# Side-chain swaps in an antibody Fv against a HIT domain-containing protein

A surface that mixes acidic and basic side chains poses a chemical problem: a binder must replace the water it strips from those groups without bringing like charges together. The site studied here, on a HIT domain-containing protein from Pseudomonadota, presented such a surface to an antibody Fv.

Target sequence: MTKTCPFCDIASDRILTETDLTLTINDGFPVSPGHLLVIPKRHFASALDATDAEMAELWRALRQAAQRMQTERGPNGFNIGVNVGAAAGQTLMHLHWHLIPRYQGDQPDPRGGIRRIFPALADYWSPHR

Starting Fv: VH: EVKLEESGGGLVQPGGSLKLSCAASGFTYKFPRMSWVRQTPDKRLELVAATGSSSKFTYYPDSVKGRFTISRDRAKNTLYLQMSSLKSEDTAMYYCTRPDDGKVPGLAYWGQGTLVTVSA VL: DIVMTQSQKFMSTSVGDRVTVTCKASQNIDDELAWYQQKPGQSPKGLIYSATSRQSGVPDRFIGSGSGTDFTLTISNVQSGDLAEYFCQQSYDEPRTFGAGTKLELK

In silico complex, binder last:
């Protein structure tokens, strides 16, 4: 069996947009309406191994996807990120950037954002810490 | 070793049709954007068709739009160009092209070309 | 369409010289320019991508430079094997158009 990486041979109907070096698809397990993945066509695990051309196209694709999302769904914000390495929770070793739309009220207190990966340390703003 | 090999060129009368094929082999990344580029007798180059990793996203310049259709067979790693309503100005060497593996843009690899001659 | 202009159709040179081939875009294309080399009787091949980056196996005497609208390919220490036609191509917008080519000949 040759299907060890779900991103190396993505079915055509899953591809929302495509650049020379990147693909954009819906996340299979979205955490918010419109949660997208932007992924390089080449199989590699770490953002640190991307070429300058790949990083430029990945960012351009992320920005364009966010701009379309503003028009289509009207999110109030975004979290954009990537897990690099098992210690950071990466489970698929083909790089994929998350574009997660955020909507007013989707969390009681959205402060901290990405800092919530360390929930005990995320809050730096409360007076009685 | 990496290789692109075109076939299907030939002599055809105006209004006729041809289907070009390009077999790709030896590449690690198999689903890049691929293009057909033609070189006319005056040596000028023109991209006449492109397709993304599948046949979903295609591009044609106005000079051939509606007459040429690009497609790819991902299982056979083969690119096709269906040409119809051919004109004398379509006479050219037709090249199959692709970038190096999936990390760099630009048309790193070109096949040997297949000659299409359209004459009355 | 973005027009790519190579104003020098022919250039004469001698082995060991330094030559500069130019390519001008009709609008800003950032660094989205490639150079191709076509030797007599052969297919074109990739030489430079992203205006300044050499494709694999290209000698360091081939130097691409420029951004925006004005681009150059400089060949230092010209070898007899460099006598070829050189084409630029933009990939900024569709159609991804080519320059008309510059043929490098021995003087």
């Amino acid at each position: 069996m040759t299907k060890t990486c779900p991103f190396c041979d993505i079915a055509s109907d899953r591809i929302l947009t495509e650049t020379d070096l990147t693909l954009t698809i819906n996340d299979g397990f979205p955490v918010s309406p419109g949660h997208l993945l932007v992924i390089p066509k080449r199989h590699f695990a770490s953002a640190l191994d991307a070429t300058d051309a790949e990083m430029a196209e990945l960012w351009r694709a992320l920005r364009q996807a966010a701009q379309r999302m503003q028009t289509e769904r009207g999110p109030n914000g975004f979290n954009i990120g990537v897990n690099v390495g098992a210690a950071a929770g990466q489970t698929l070793m083909h790089l994929h950037w998350h574009l997660i739309p955020r909507y007013q009220g989707d969390q009681p207190d959205p402060r901290g954002g990405i800092r919530r990966i360390f929930p005990a340390l995320a809050d730096y703003w409360s007076p009685h810490r | 070793e990496v290789k692109l090999e075109e076939s299907g060129g030939g002599l055809v009368q105006p209004g006729g049709s041809l289907k070009l094929s390009c077999a790709a082999s030896g590449f690690t990344y198999k689903f890049p954007r691929m293009s057909w580029v033609r070189q006319t007798p005056d040596k000028r180059l023109e991209l006449v068709a492109a397709t993304g990793s599948s046949s979903k996203f295609t591009y044609y310049p106005d000079s051939v739009k509606g007459r040429f259709t690009i497609s790819r067979d991902r299982a056979k790693n083969t690119l096709y160009l269906q040409m119809s309503s051919l004109k004398s100005e379509d006479t050219a060497m037709y090249y199959c092209t692709r970038p190096d593996d999936g990390k760099v843009p630009g048309l790193a690899y070109w096949g040997q070309g297949t000659l299409v001659t359209v004459s009355a | 369409d973005i027009v790519m202009t190579q104003s020098q159709k022919f250039m004469s040179t001698s082995v060991g010289d330094r030559v500069t081939v130019t390519c001008k875009a009709s609008q800003n294309i950032d660094d989205e320019l490639a150079w191709y080399q076509q030797k007599p009787g052969q297919s074109p091949k990739g030489l430079i991508y992203s205006a300044t980056s050499r494709q694999s196996g290209v000698p360091d005497r081939f130097i691409g430079s420029g951004s925006g609208t004005d681009f150059t390919l400089t060949i230092s220490n010209v070898q007899s094997g460099d006598l070829a036609e050189y084409f630029c191509q933009q990939s900024y917008d569709e159609p991804r158009t080519f320059g008309a080519g510059t043929k490098l000949e021995l003087k």

All structures and effects on binding were computational judgments drawn from predicted interfaces, and none was measured. Binder residues carry H: for the heavy chain or L: for the light chain, while unprefixed residues belong to the target. Numbering is sequential along each chain. Each round was compared with the parent sequence, meaning the best design up to that point.

## Round 1: H:p.Ser53Trp and H:p.Phe57Tyr

When H:p.Ser53Trp and H:p.Phe57Tyr were made in CDR-H2, predicted binding went down. H:Ser53 had hydrogen-bonded to Glu18 through both backbone and side chain. Tryptophan kept the backbone bond, bonded to the Ile10 backbone and spread over a patch including Cys8, Ile15 and Leu23. H:Phe57 had rested against Ile15, Thr17 and Glu18, and tyrosine traded the Ile15 contact for bonds to the Leu16 and Thr17 backbones.

Nearby, H:Lys56 lost its bond to the Ser12 backbone. The added contacts may not have repaid the lost polar ones, but neither swap could be blamed individually. Both were discarded.

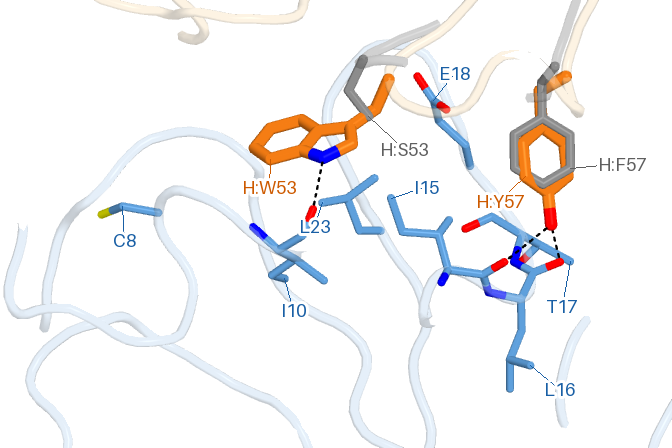
H:p.Ser53Trp and H:p.Phe57Tyr near Ile10, Ile15, Thr17 and Glu18, with old side chains gray, new ones orange and target residues blue. In every panel, a dashed line is a polar contact in that particular model; the description keeps to bonds found in a majority of the models.

## Round 2: H:p.Tyr29Asp

Grafting H:p.Tyr29Asp onto the parent sequence loosened its modelled grip. The CDR-H1 tyrosine had lain against Lys41, whereas aspartate found no lasting partner. H:Phe31 gained contacts with Cys8, Leu23 and Lys41, but these did not compensate. Aspartate was probably too short to replace the ring's packing with a salt bridge, and tyrosine was retained.

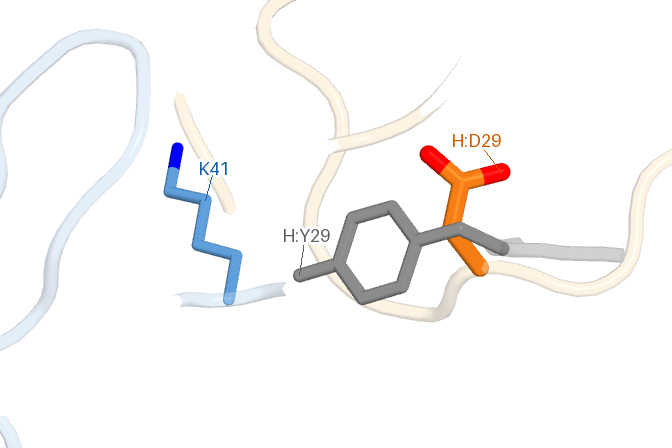
H:p.Tyr29Asp shown with Lys41.

## Round 3: H:p.Phe31Leu and H:p.Ser53Arg

With H:p.Phe31Leu and H:p.Ser53Arg, the predicted complex seemed more loosely bound. Leucine lost the contact that H:Phe31 had made with Asp9. Arginine reached the Cys8 backbone and kept the backbone bond to Glu18, but gave up serine's side-chain bond.

The H:Arg74 salt bridge to Asp9 and the H:Lys103 bond to Thr51 also disappeared, although CDR-H3 gained contacts at Asp20 and Leu21. As in round 1, bulk replacing H:Ser53 may have shifted the fit, though the pairing left this uncertain. Neither swap was kept.

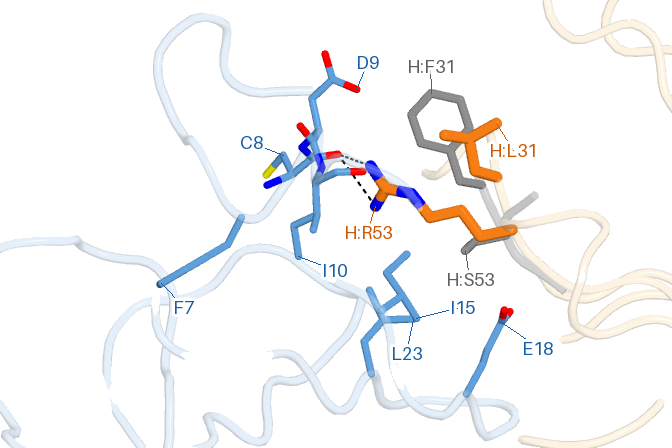
H:p.Phe31Leu and H:p.Ser53Arg near Cys8, Asp9 and Glu18.

## Round 4: H:p.Gly52Asp and H:p.Lys103Thr

The sequence containing H:p.Gly52Asp and H:p.Lys103Thr was predicted to bind far more loosely. H:Gly52 had only grazed Glu18, while H:Lys103 in CDR-H3 had lain against Arg42 and Thr51, bonding to the latter through its backbone. The variant could not be placed reliably on the target and was dropped. Repulsion between aspartate and Glu18 and loss of lysine's long packing surface were both plausible causes.

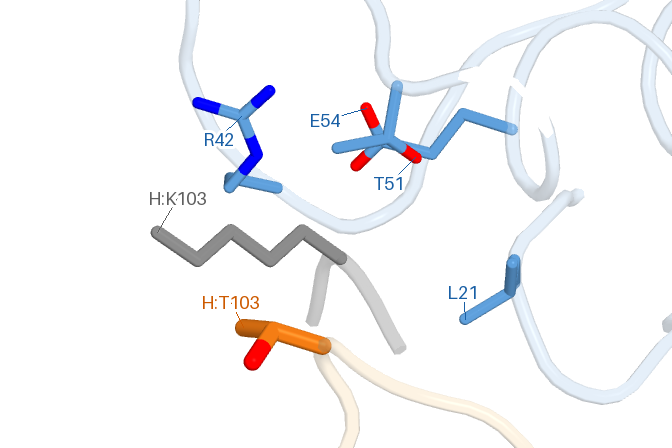
H:p.Lys103Thr shown with Leu21, Arg42, Thr51 and Glu54.

## Round 5: H:p.Pro105Asn

When H:p.Pro105Asn was made in CDR-H3, computed binding fell. Proline had brushed Asp20, Leu21 and Ala53, and asparagine held no consistent contact. Such light contacts hardly explained the loss, so proline's ring may have mattered by restraining the loop. Proline stayed.

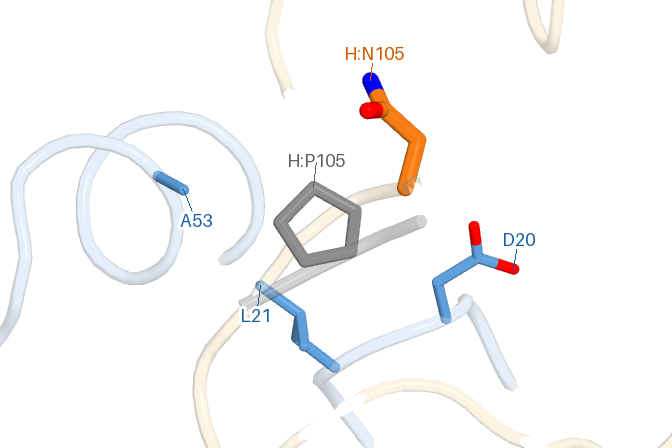
H:p.Pro105Asn shown with Asp20, Leu21 and Ala53.

## Round 6: H:p.Gly102Asn

Introducing H:p.Gly102Asn into the parent sequence improved its predicted grip. This CDR-H3 glycine had only skimmed Leu21, Arg42 and Glu54. Asparagine settled against Lys41 and Arg42 and hydrogen-bonded to the Lys41 backbone. H:Ser53 gained a bond to Lys41 and H:Ser54 a bond to Glu18, while H:Tyr29 lost its Lys41 contact. A neutral amide apparently suited the unfilled polar space, and the swap was carried forward.

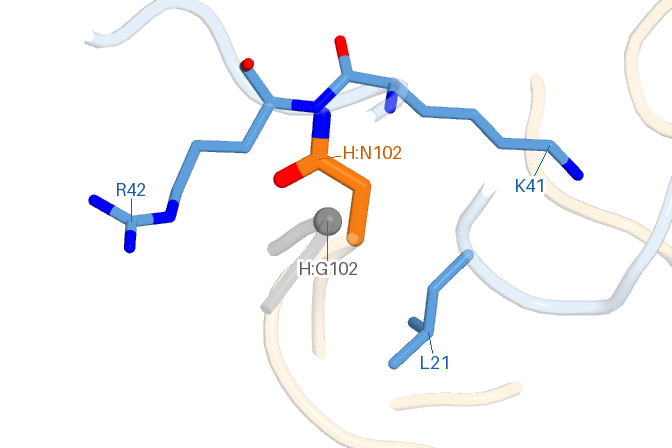
H:p.Gly102Asn beside Leu21, Lys41 and Arg42.

## Round 7: H:p.Gly52Ser

With H:p.Gly52Ser, the modelled complex seemed more tightly bound. Where glycine had scarcely reached Glu18, serine pressed against it and formed a hydrogen bond. A small hydroxyl can donate to a carboxylate without the repulsion expected from aspartate, which probably explained the gain. The swap entered the parent sequence despite loss of the H:Arg33 salt bridge to Asp20.

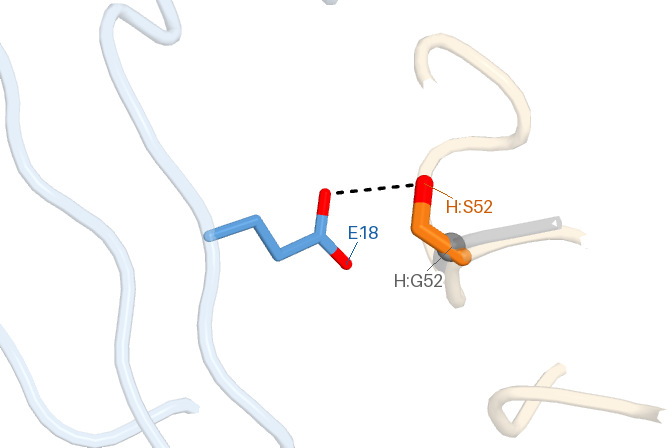
H:p.Gly52Ser beside Glu18.

## Round 8: L:p.Tyr92Trp

The sequence containing L:p.Tyr92Trp was predicted to bind about as tightly as before. Either aromatic residue at this CDR-L3 position leaned on Arg60 and bonded to it through the backbone. H:Lys56 gained contact with Ile15, but the larger ring seemed to add little, and the swap was not adopted in this round.

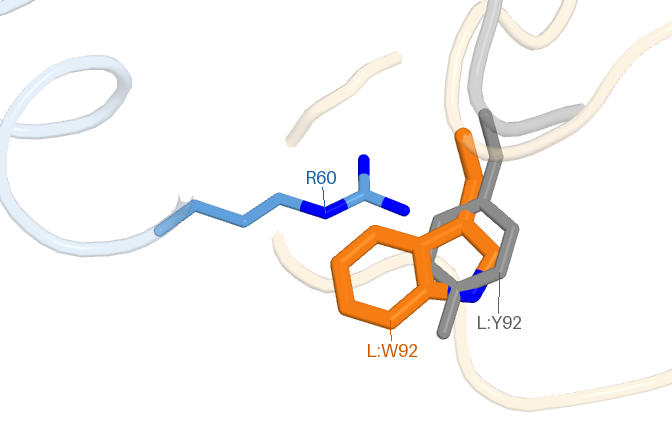
L:p.Tyr92Trp beside Arg60.

## Round 9: H:p.Ser54Phe

When H:p.Ser54Phe was made in CDR-H2, predicted binding dropped sharply. Serine had bonded to Glu18 through backbone and side chain. Phenylalanine abandoned those bonds and lay against Asp9, Ile15 and Leu23, while H:Asn102 shifted its packing from Arg42 to Lys41. Nonpolar contact appeared to be a poor substitute for satisfying the carboxylate, and serine was retained.

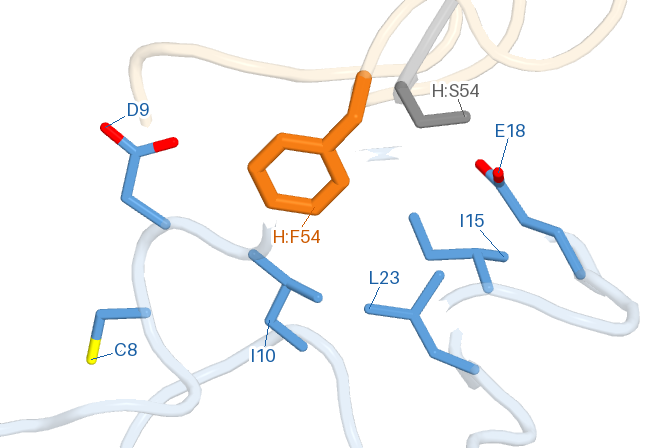
H:p.Ser54Phe near Asp9, Ile15, Glu18 and Leu23.

## Round 10: L:p.Tyr49Arg

Grafting L:p.Tyr49Arg onto the parent sequence weakened its computed grip. This framework tyrosine had just reached Ala53, and arginine made no stable contact. H:Val104 gained packing against Ala53 and H:Pro105 against Leu21, but H:Lys103 lost its packing against Thr51. These shifts suggested that tyrosine helped position CDR-H3, and it was kept.

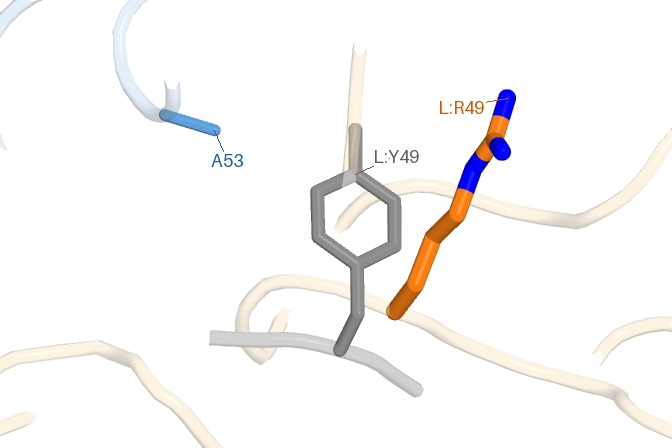
L:p.Tyr49Arg shown with Ala53.

## Round 11: H:p.Pro105Gln

With H:p.Pro105Gln, the predicted complex seemed much more loosely bound. Proline by then rested against Asp20, whereas the variant yielded no trustworthy binding arrangement and was rejected. Together with round 5, this suggested that flexible amides could not reproduce the loop shape set by proline.

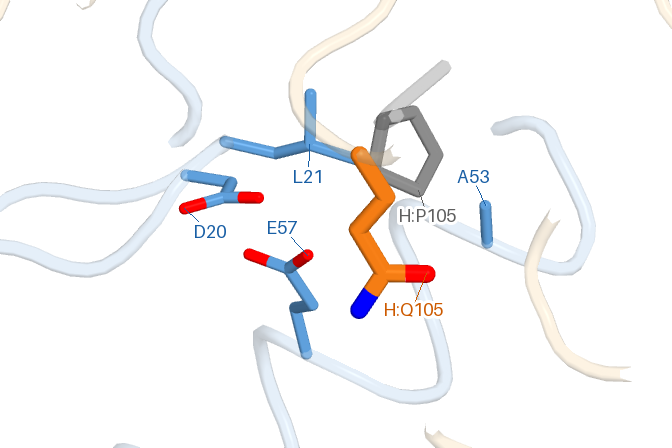
H:p.Pro105Gln overlaid on the earlier design's pose, with Asp20, Leu21, Ala53 and Glu57.

## Round 12: L:p.Glu32Tyr and L:p.Tyr92Trp

The sequence containing L:p.Glu32Tyr and L:p.Tyr92Trp was predicted to bind more tightly. L:Glu32 in CDR-L1 had formed a salt bridge with Arg60, and tyrosine instead lay against Glu57 on the same target helix. L:Asp93 took over the salt bridge, while L:Trp92 preserved the earlier Arg60 contacts.

Because tryptophan alone had been neutral, the gain pointed to L:p.Glu32Tyr, either by itself or in cooperation with it. Removing an acid near Glu57 while keeping Arg60 paired may have helped. Both swaps were carried forward.

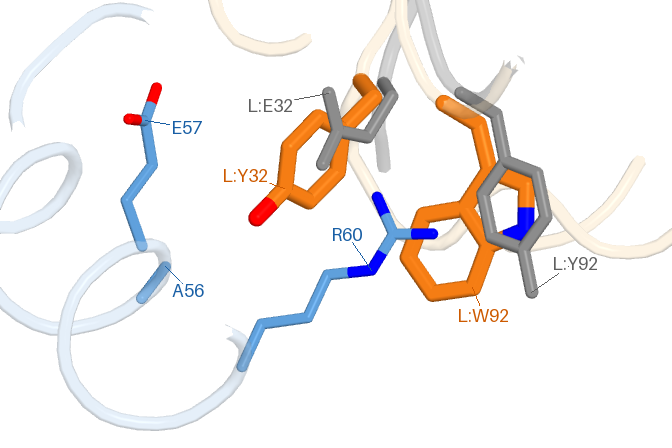
L:p.Glu32Tyr and L:p.Tyr92Trp near Ala56, Glu57 and Arg60.

## Round 13: H:p.Phe57His and H:p.Lys103Asn

When H:p.Phe57His and H:p.Lys103Asn were made, expected binding fell steeply. H:Phe57 had covered Thr17 and Glu18, and H:Lys103 had engaged Arg42 and Thr51. The variant's position was too uncertain to assign contacts, and it was discarded. The resemblance to round 4 cast suspicion on losing lysine, but that change was never tested alone.

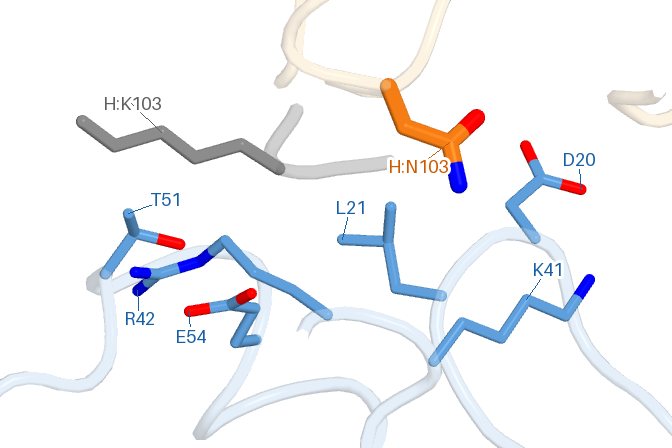
H:p.Lys103Asn overlaid on the earlier design's pose, with Lys41, Arg42, Thr51 and Glu54.

## Round 14: H:p.Ser53Gly

Introducing H:p.Ser53Gly left the parent sequence's predicted grip essentially unchanged. Glycine lost the hydroxyl's bonds to Glu18 and Lys41 but kept the backbone bond to Glu18. The hydroxyl therefore seemed dispensable in this background, and small size may have mattered more. Serine remained.

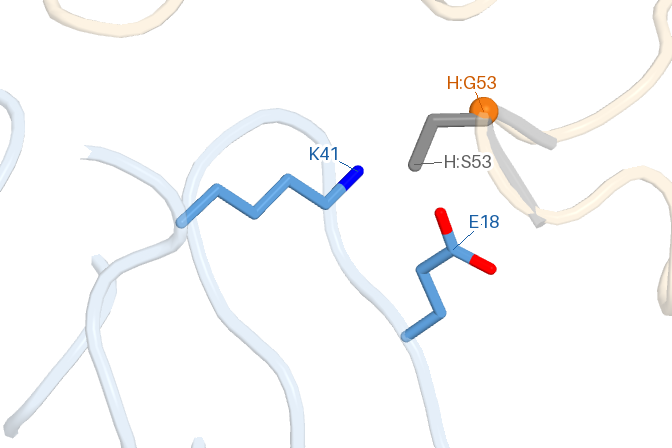
H:p.Ser53Gly beside Glu18 and Lys41.

## The design with H:p.Gly52Ser, H:p.Gly102Asn, L:p.Glu32Tyr and L:p.Tyr92Trp

The best design combined the swaps from rounds 6, 7 and 12. It was predicted to bind far better than the starting Fv, with a confidently modelled interface.

Final Fv: VH: EVKLEESGGGLVQPGGSLKLSCAASGFTYKFPRMSWVRQTPDKRLELVAATSSSSKFTYYPDSVKGRFTISRDRAKNTLYLQMSSLKSEDTAMYYCTRPDDNKVPGLAYWGQGTLVTVSA VL: DIVMTQSQKFMSTSVGDRVTVTCKASQNIDDYLAWYQQKPGQSPKGLIYSATSRQSGVPDRFIGSGSGTDFTLTISNVQSGDLAEYFCQQSWDEPRTFGAGTKLELK

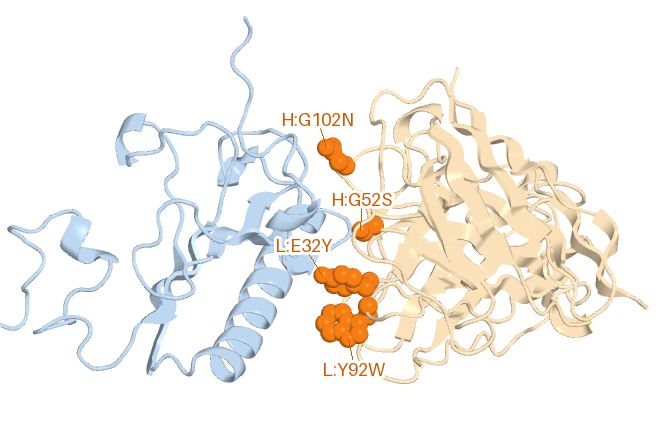
The whole final complex, with the target pale blue, the binder pale orange and side chains differing from the start as orange spheres.

## What the target wanted from a binder

The predictions favored small CDR-H2 residues around Glu18, with hydrogen bonds from H:Ser52 and H:Ser54, and either H:Ser53 or glycine between them. H:Lys56 and H:Phe57 covered the adjoining stretch from Ser12 to Glu18. In CDR-H3, they favored the neutral amide of H:Asn102 against Lys41 and Arg42, the rigid H:Pro105 and, less certainly, the long H:Lys103 beside Thr51. The preferred light chain placed aromatic residues against Glu57 and Arg60, with L:Asp93 pairing with Arg60 and L:Arg96 with Asp20.

The predictions argued against exchanging Glu18 hydrogen bonds for bulky packing, replacing the CDR-H3 proline with an amide, or substituting charges for H:Tyr29 and L:Tyr49. An acid facing Glu18 was also suspect, although it was tested only alongside another swap.